# Substitutions in a nanobody against a response regulator receiver domain

The starting design is a 121-residue nanobody set against a response regulator receiver domain protein from Rhodospirillales. All structures and outcomes here are likely but unverified predictions from a structural model.

Starting nanobody: QVQLVESGGGSVQAGGSLRLSCAASGVTVSTLPMGWFRQAPGKQREFVAAILPGSNTTYYADSVKGRFTITRDNAKNTMYLQMDSLKPEDTAVYYCNALGIDSGGYLRDYWGQGTQVTVSS

Target: MHVQVKIRAASRALRLLVAEDEAVIALGLKQFLLSAGHDVCGIVATADDAVAAAGRLHPDLVLMDIMLRNGDGVDAACSIWEAYRIRSLFMSALDMATQRDRAAAAYPLGFLTKPYRCEDLLSRLEQAACAGIGA

Predicted structure:
């Protein structure tokens, strides 16, 4: 391998909670996000743990996989928004058309369809920081 | 094109040992987050172990800590899982996994086809 990706440093660091049940993906995302200047305050593998961790850690934003083992990432994001006013950026392998209406209750930052570019993820995080997320 | 091929599975008595191999092509194993997962009949796939590039930090599921060891051989472009003190509950198909960035800049996960491990009591 070796994709030499020139990563633009974040204008402001965000504290991110990663909700992803595939551990290698979650750990790889953590390394990538740290290299881009963000902080990863937690990694969780289930919907219930995402809700609990959001309350305990108070991240600026949740990176939420829709398809979590033992739960529904959309339901978790809705609970997190209702309880803590923390928004989510959703990640999904599926077209989000069927999920968009249900997900609206979470006041999501947006959606990334897998596979997504590293640059697109970072651009969404930069947009969130510029819009005052975590300020 | 990235391919991951597992080998080294088989049947062993409880208390025995096996070493699984994950041979990679199209990527250099020292540069990727990699790991092992397993799936027993009727169960969901579960995490076993991971190794990160650079630091070579390792992570293990609680059920295998102290019995399994993940390593990497850069010269052979191969990741290994040493499984000691095997138990019948370790019976599963074992998969290797890697997270990479393709030439277009896309994050992709890669999976092997799996290798069967059977531990008899």
């Amino acid at each position: 391998m070796h994709v030499q990706v020139k990563i633009r440093a974040a204008s402001r660091a965000l504290r991110l909670l990663v909700a992803e049940d595939e551990a290698v993906i979650a750990l790889g995302l953590k390394q990538f996000l740290l290299s881009a200047g963000h902080d990863v305050c937690g990694i969780v593998a289930t919907a219930d743990d995402a809700v609990a961790a959001a309350g305990r850690l108070h991240p600026d934003l949740v990176l939420m996989d829709i398809m979590l083992r033992n739960g529904d990432g959309v339901d978790a994001a809705c609970s997190i928004w209702e309880a803590y006013r923390i928004r989510s950026l959703f990640m999904s392998a599926l077209d989000m058309a069927t999920q968009r209406d249900r997900a609206a209750a979470a006041y999501p930052l947006g959606f990334l369809t897998k596979p997504y570019r590293c640059e697109d993820l970072l651009s969404r995080l930069e947009q969130a920081a510029c819009a005052g997320i975590g300020a | 094109q990235v391919q991951l091929v597992e080998s080294g599975g088989g049947s062993v008595q409880a208390g025995g040992s096996l070493r699984l191999s994950c041979a990679a092509s199209g990527v250099t194993v020292s540069t990727l987050p990699m790991g092992w997962f397993r799936q027993a009949p009727g169960k969901q796939r579960e995490f076993v172990a991971a190794i990160l590039p650079g630091s070579n930090t390792t992570y293990y599921a609680d059920s295998v800590k102290g019995r399994f060891t993940i390593t990497r051989d850069n010269a052979k472009n191969t990741m290994y899982l040493q499984m000691d003190s095997l138990k019948p509950e370790d019976t599963a198909v074992y998969y290797c996994n890697a997270l990479g960035i393709d030439s277009g800049g896309y994050l992709r996960d890669y999976w092997g086809q799996g290798t069967q491990v059977t531990v008899s009591s």

Residues are numbered sequentially along each chain, not by an antibody scheme. The nanobody's framework, CDR1 and CDR2 lie against the target's helical stretch from Ala23 to Gln31, and framework Arg45 forms a salt bridge with target Glu22. CDR3 touches the same helix and also runs along target Pro115 to Cys118, making backbone hydrogen bonds.

Every substitution is in the nanobody and is made on the template, the best design up to that point.

## Threonine 31 to isoleucine and tyrosine 59 to threonine

What would you expect from changing threonine 31 to isoleucine and tyrosine 59 to threonine? Expect much weaker binding, so the starting design remains the template.

Thr31 in CDR1 has no stable contact with the target, while Tyr59 in CDR2 rests on target Leu27. The new design cannot be placed reliably. Losing the aromatic cover over Leu27 is a plausible cause, but the pair does not separate the two effects.

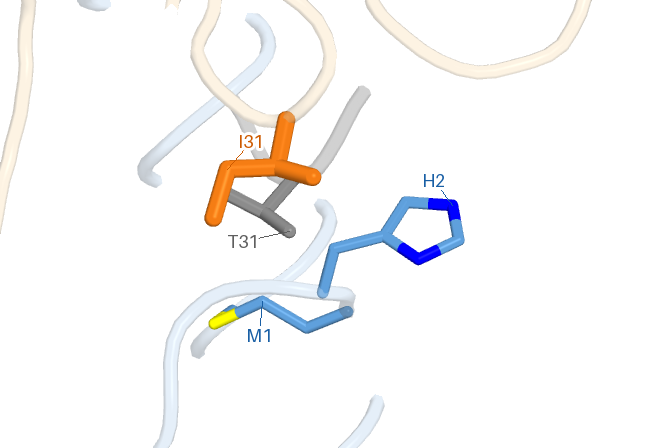
Threonine 31 to isoleucine near target Met1 and His2, with the old side chain gray, the new one orange and target residues blue. In every panel, a dashed line is a polar contact in that particular model; only those that persist from model to model count as bonds in the text.

## Glycine 105 to valine and tyrosine 106 to methionine

Is a design with glycine 105 to valine and tyrosine 106 to methionine predicted to bind more tightly or more loosely? Far more loosely, and it is set aside.

In CDR3, Gly105 pairs its backbone with that of target Cys118, and Tyr106 lies across target Pro115, Tyr116 and Arg117. The altered nanobody finds no dependable position. Valine may restrict a backbone that needs glycine's freedom, or methionine may be a poor replacement for a flat ring.

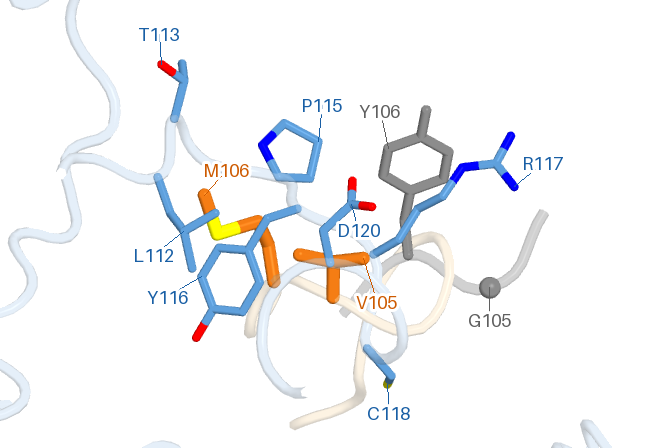
Glycine 105 to valine and tyrosine 106 to methionine, laid onto the earlier pose beside target Pro115 to Cys118.

## Valine 27 to tyrosine

Would valine 27 to tyrosine hurt the predicted grip? Yes, it is expected to weaken binding, and the template stays.

Val27 in CDR1 has no lasting hold on the target, yet with tyrosine the pose becomes uncertain. The contacts do not explain this, though the larger ring might disturb the loop.

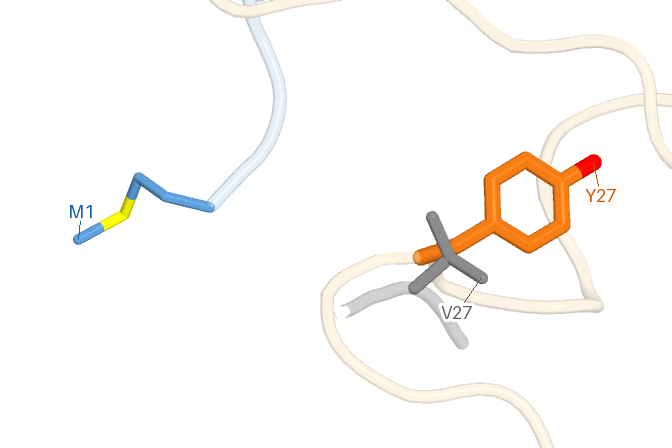
Valine 27 to tyrosine near target Met1.

## Leucine 99 to threonine and tyrosine 106 to methionine

What should happen with leucine 99 to threonine and tyrosine 106 to methionine? Expect far weaker binding, so neither is kept.

Leu99 in CDR3 sits against target Ile25 and Gly28, a nonpolar surface that small, polar threonine would probably cover poorly. Tyr106 again gives up its ring beside target Pro115 to Arg117, and no trustworthy pose emerges. Both designs with Met106 fare badly, but each carries a second substitution that could be responsible.

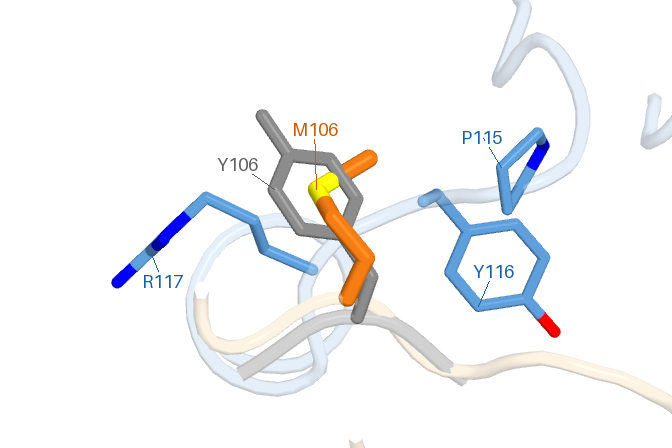
Tyrosine 106 to methionine beside target Pro115, Tyr116 and Arg117.

## Leucine 99 to phenylalanine

Does leucine 99 to phenylalanine give tighter or looser predicted binding? Much tighter, and this design becomes the template.

Phenylalanine keeps leucine's contacts with target Ile25 and Gly28 and extends to Val24. Elsewhere in CDR3, Ile101 gains target Val5 and Phe32, and Leu107 also reaches Phe32. Glycine leaves an open spot on a helix surface, and a broad ring over target Gly28 probably fills it and helps seat the whole loop.

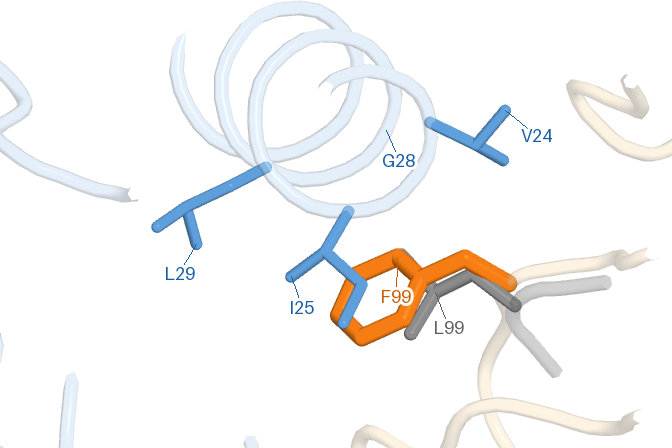
Leucine 99 to phenylalanine against target Val24, Ile25, Gly28 and Leu29.

## Leucine 107 to phenylalanine and aspartate 109 to serine

Would leucine 107 to phenylalanine with aspartate 109 to serine hurt the modelled grip? No, it is predicted to improve it greatly, and both enter the template.

Leu107 in CDR3 touches target Phe32, Tyr116 and Cys118. Phenylalanine keeps these and the backbone hydrogen bond with Tyr116, while adding target Leu29, Arg117 and Leu121. Ser109 only grazes target Ile25, where aspartate rested, and nanobody Gly104 loses a backbone hydrogen bond to target Arg117. Fuller packing of a largely hydrophobic pocket could explain the gain, as could removing a charge beside Ile25.

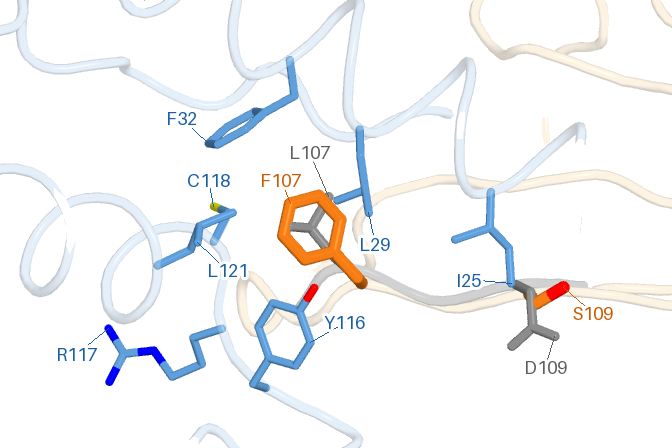
Leucine 107 to phenylalanine and aspartate 109 to serine among target Ile25, Leu29, Phe32, Tyr116, Cys118 and Leu121.

## Threonine 28 to asparagine and proline 53 to serine

What would you expect from threonine 28 to asparagine with proline 53 to serine? Expect roughly unchanged binding, so the template stands.

Position 28 in CDR1 has no steady contact with either side chain. In CDR2, Pro53 leans on target Gln31, whereas serine hydrogen-bonds to it through backbone and side chain. Nanobody Leu52 also meets Gln31, and Gly104 regains its bond to target Arg117. Such bonds may merely replace bonds to water.

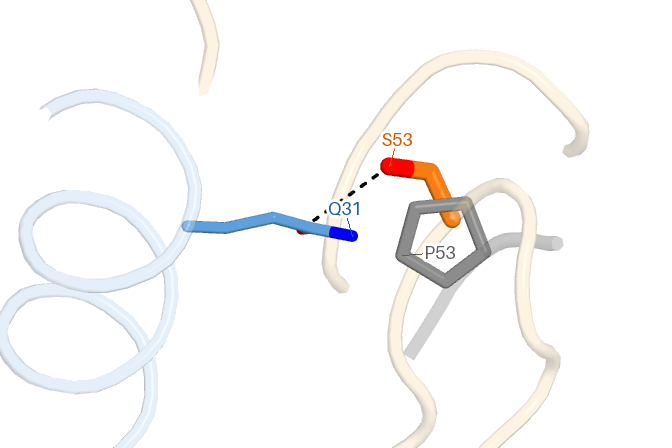
Proline 53 to serine beside target Gln31.

## Threonine 28 to asparagine

Does threonine 28 to asparagine alone tighten or loosen predicted binding? Neither; it is modelled to bind about as well, and is not adopted.

Neither residue engages the target consistently, so this exchange of small polar side chains probably matters little to the interface.

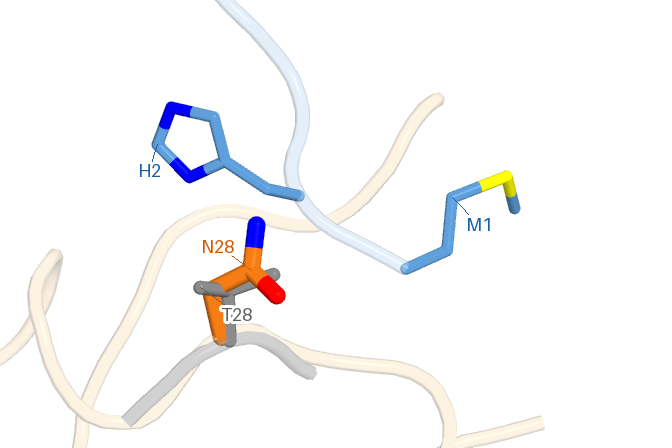
Threonine 28 to asparagine near target Met1 and His2.

## Proline 53 to serine and phenylalanine 107 to methionine

Would proline 53 to serine with phenylalanine 107 to methionine hurt the predicted grip? Yes, binding is expected to weaken, and the template is retained.

Ser53 again hydrogen-bonds to target Gln31. Met107 keeps the backbone bond to target Tyr116 and much of the pocket, but loses target Arg117 and Leu121. A slender, flexible chain probably fills this space less well than a ring.

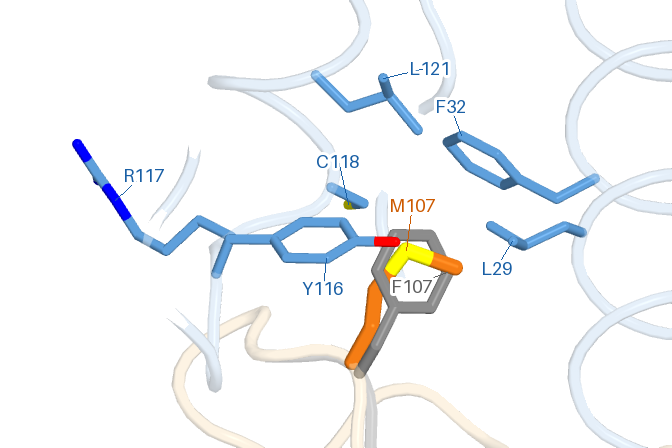
Phenylalanine 107 to methionine among target Leu29, Phe32, Tyr116, Arg117, Cys118 and Leu121.

## Proline 53 to serine

What should proline 53 to serine do by itself? Expect about the same binding, so proline stays.

Serine trades packing against target Gln31 for hydrogen bonds, and nanobody Leu52 comes into contact with Gln31. Since this is neutral on the same template, the previous design's loss points to Met107.

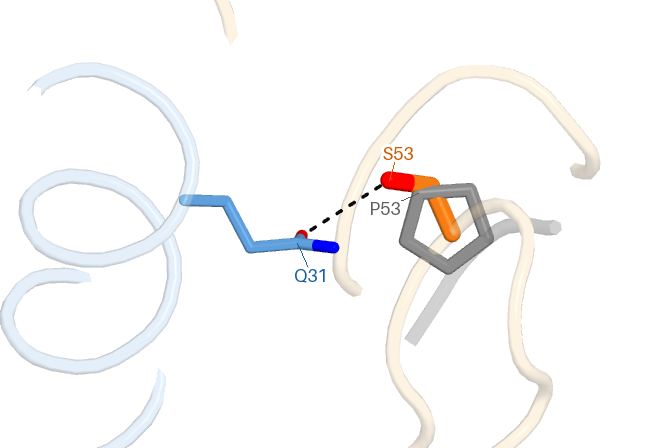
Proline 53 to serine beside target Gln31.

## Proline 33 to alanine

Is proline 33 to alanine predicted to bind more tightly or more loosely? More tightly, and it becomes the template.

Pro33 in CDR1 only brushes target Val24, Gly28 and Gln31, and alanine brushes just the first two. The gains appear elsewhere: nanobody Val27 meets target His2, Leu52 meets target Gln31, and the Pro53 backbone hydrogen-bonds to Gln31. Removing proline's rigid ring may let the loops settle, though similar Gln31 contacts brought no benefit with Ser53, so the explanation is tentative.

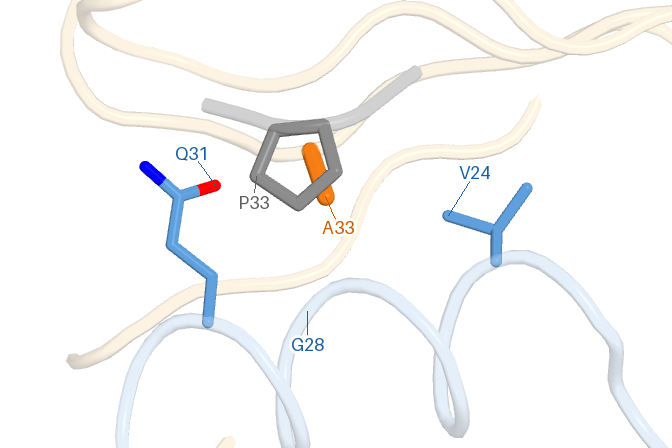
Proline 33 to alanine facing target Val24, Gly28 and Gln31.

## Threonine 31 to isoleucine

Would threonine 31 to isoleucine hurt the modelled grip? No, predicted binding holds steady, and the template is unchanged.

Thr31 now skims target His2, and isoleucine rests on it more fully without evident benefit. This casts suspicion on tyrosine 59 to threonine in the first design, although that template was different.

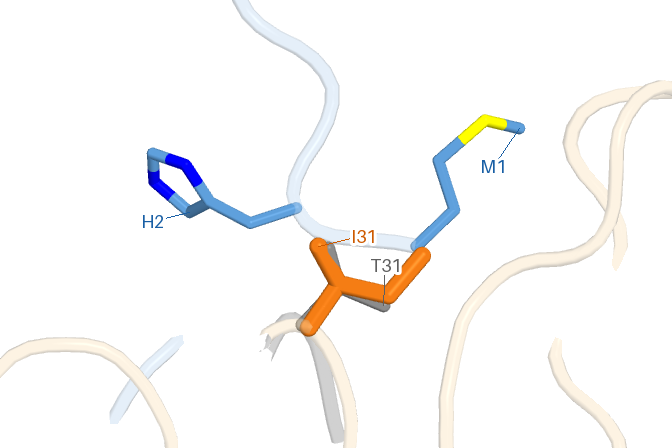
Threonine 31 to isoleucine beside target Met1 and His2.

## Asparagine 97 to methionine and tyrosine 110 to histidine

What would you expect from asparagine 97 to methionine with tyrosine 110 to histidine? Expect little change in binding, so neither is carried forward.

Both lie in CDR3. Asn97 just reaches target Val24, while methionine lies against Val24 and Ile25. However, nanobody Phe99 loses Val24, Ser109 loses Ile25, and His110 lacks tyrosine's contact with target His2. The gains and losses may cancel.

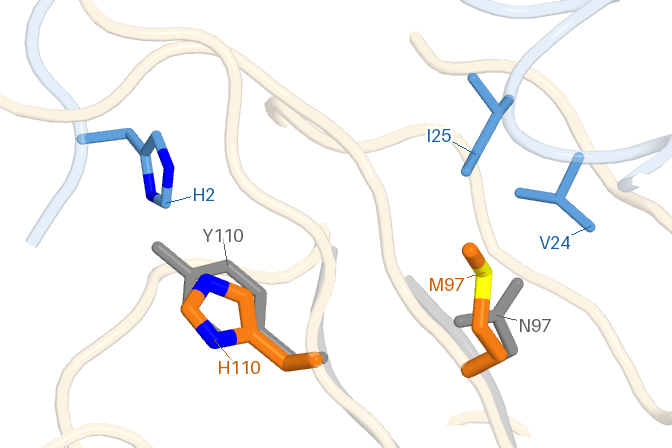
Asparagine 97 to methionine and tyrosine 110 to histidine near target His2, Val24 and Ile25.

## Serine 103 to proline

Does serine 103 to proline make predicted binding tighter or looser? Neither; it stays about level, and serine is kept.

Ser103 in CDR3 lightly touches target Met1 and Val3. Proline makes no steady contact, and nanobody Val27 loses target His2. These contacts at the target's N-terminus appear to contribute little.

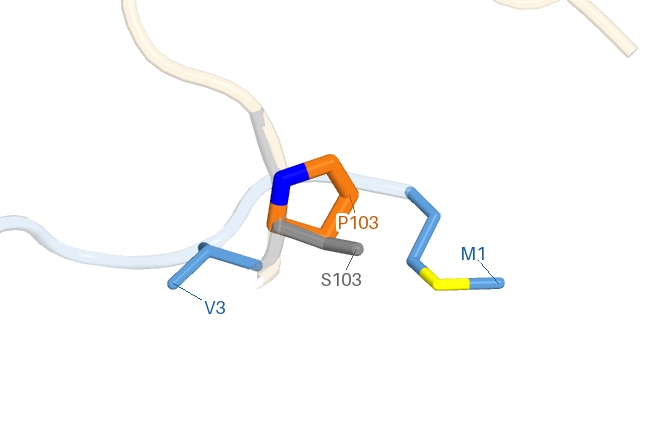
Serine 103 to proline near target Met1 and Val3.

## Proline 53 to alanine

Would proline 53 to alanine hurt the predicted grip? No, binding is expected to hold steady, and the template stays.

Alanine keeps the backbone hydrogen bond to target Gln31 but loses proline's packing there. Nanobody Val27 and Ser109 also let go of target His2 and Ile25, respectively, at no apparent cost.

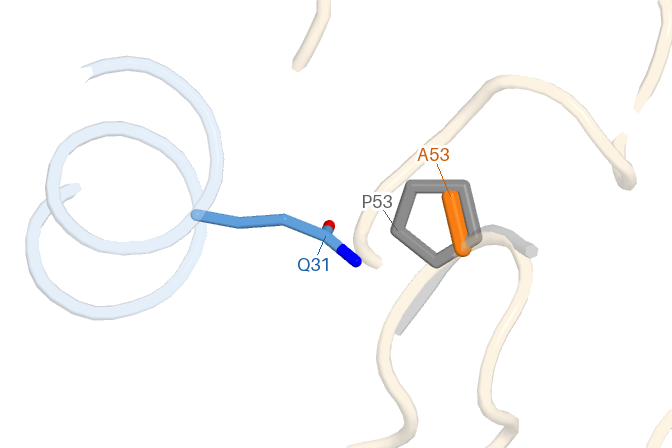
Proline 53 to alanine beside target Gln31.

## Proline 53 to serine

What should proline 53 to serine do now that the template carries Ala33? Expect roughly equal binding, so it is not adopted.

The backbone bond to target Gln31 remains, and a side-chain hydrogen bond replaces proline's packing. As before, the exchange seems even.

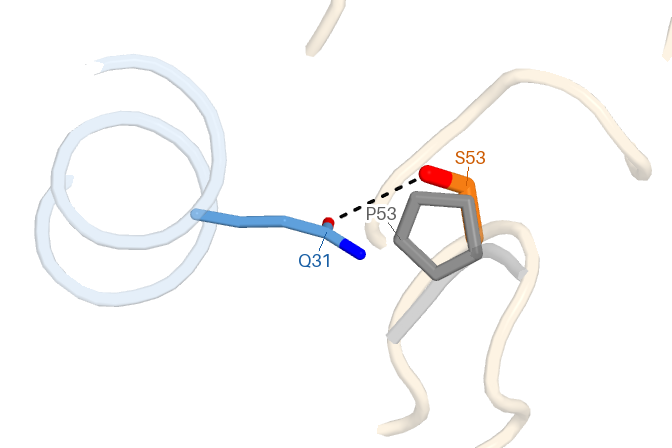
Proline 53 to serine beside target Gln31.

## Proline 53 to glycine

Is proline 53 to glycine predicted to bind more tightly or more loosely? Neither; it is modelled to do about as well, and proline remains.

Glycine loses the packing but preserves the backbone bond to target Gln31. With proline, alanine, serine and glycine all comparable, the side chain here probably matters little.

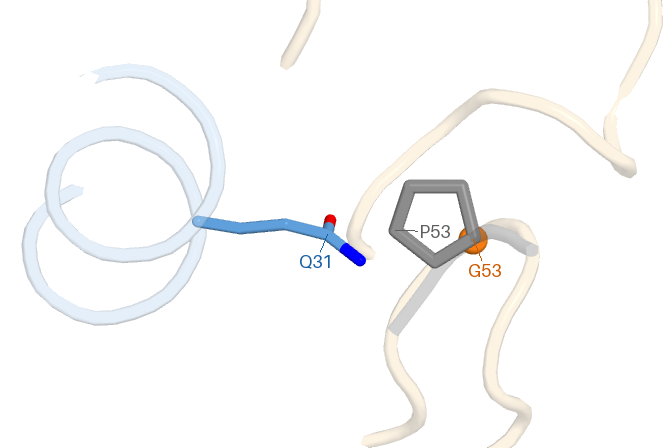
Proline 53 to glycine beside target Gln31.

## What this target wants from a binder

The best design carries proline 33 to alanine, leucine 99 to phenylalanine, leucine 107 to phenylalanine and aspartate 109 to serine. It is predicted to bind far better than the start, with a confidently modelled interface.

Final nanobody: QVQLVESGGGSVQAGGSLRLSCAASGVTVSTLAMGWFRQAPGKQREFVAAILPGSNTTYYADSVKGRFTITRDNAKNTMYLQMDSLKPEDTAVYYCNAFGIDSGGYFRSYWGQGTQVTVSS

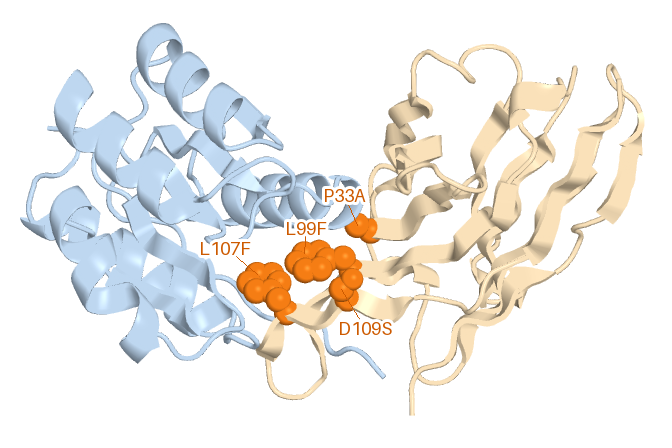
The final complex, with the target pale blue, the nanobody pale orange and the side chains that differ from the start as orange spheres.

The predictions favor large aromatic side chains in CDR3. Nanobody Phe99 covers target Val24, Ile25, Gly28 and Leu29, and Phe107 fills the pocket lined by target Leu29, Phe32, Tyr116, Cys118 and Leu121. Nanobody Ile101 adds nonpolar contact, while the backbones of Gly105 and Phe107 pair with target Cys118 and Tyr116. Alanine is favored over proline at nanobody position 33, and Ser109 is supported only in combination with Phe107.

Around this core, the best design retains the salt bridge from Arg45 to target Glu22, Tyr59 on target Leu27, and Tyr106 along target Pro115 to Arg117. Nanobody positions 28, 31, 53 and 103 tolerate the substitutions tried singly, but gain nothing from them.

The predictions argue against tyrosine at nanobody position 27 and methionine at 107. They also caution against threonine at 59 or 99, valine at 105 and methionine at 106, although these appear only in pairs. Overall, they favor filling the target's hydrophobic surface over adding hydrogen bonds at its edge.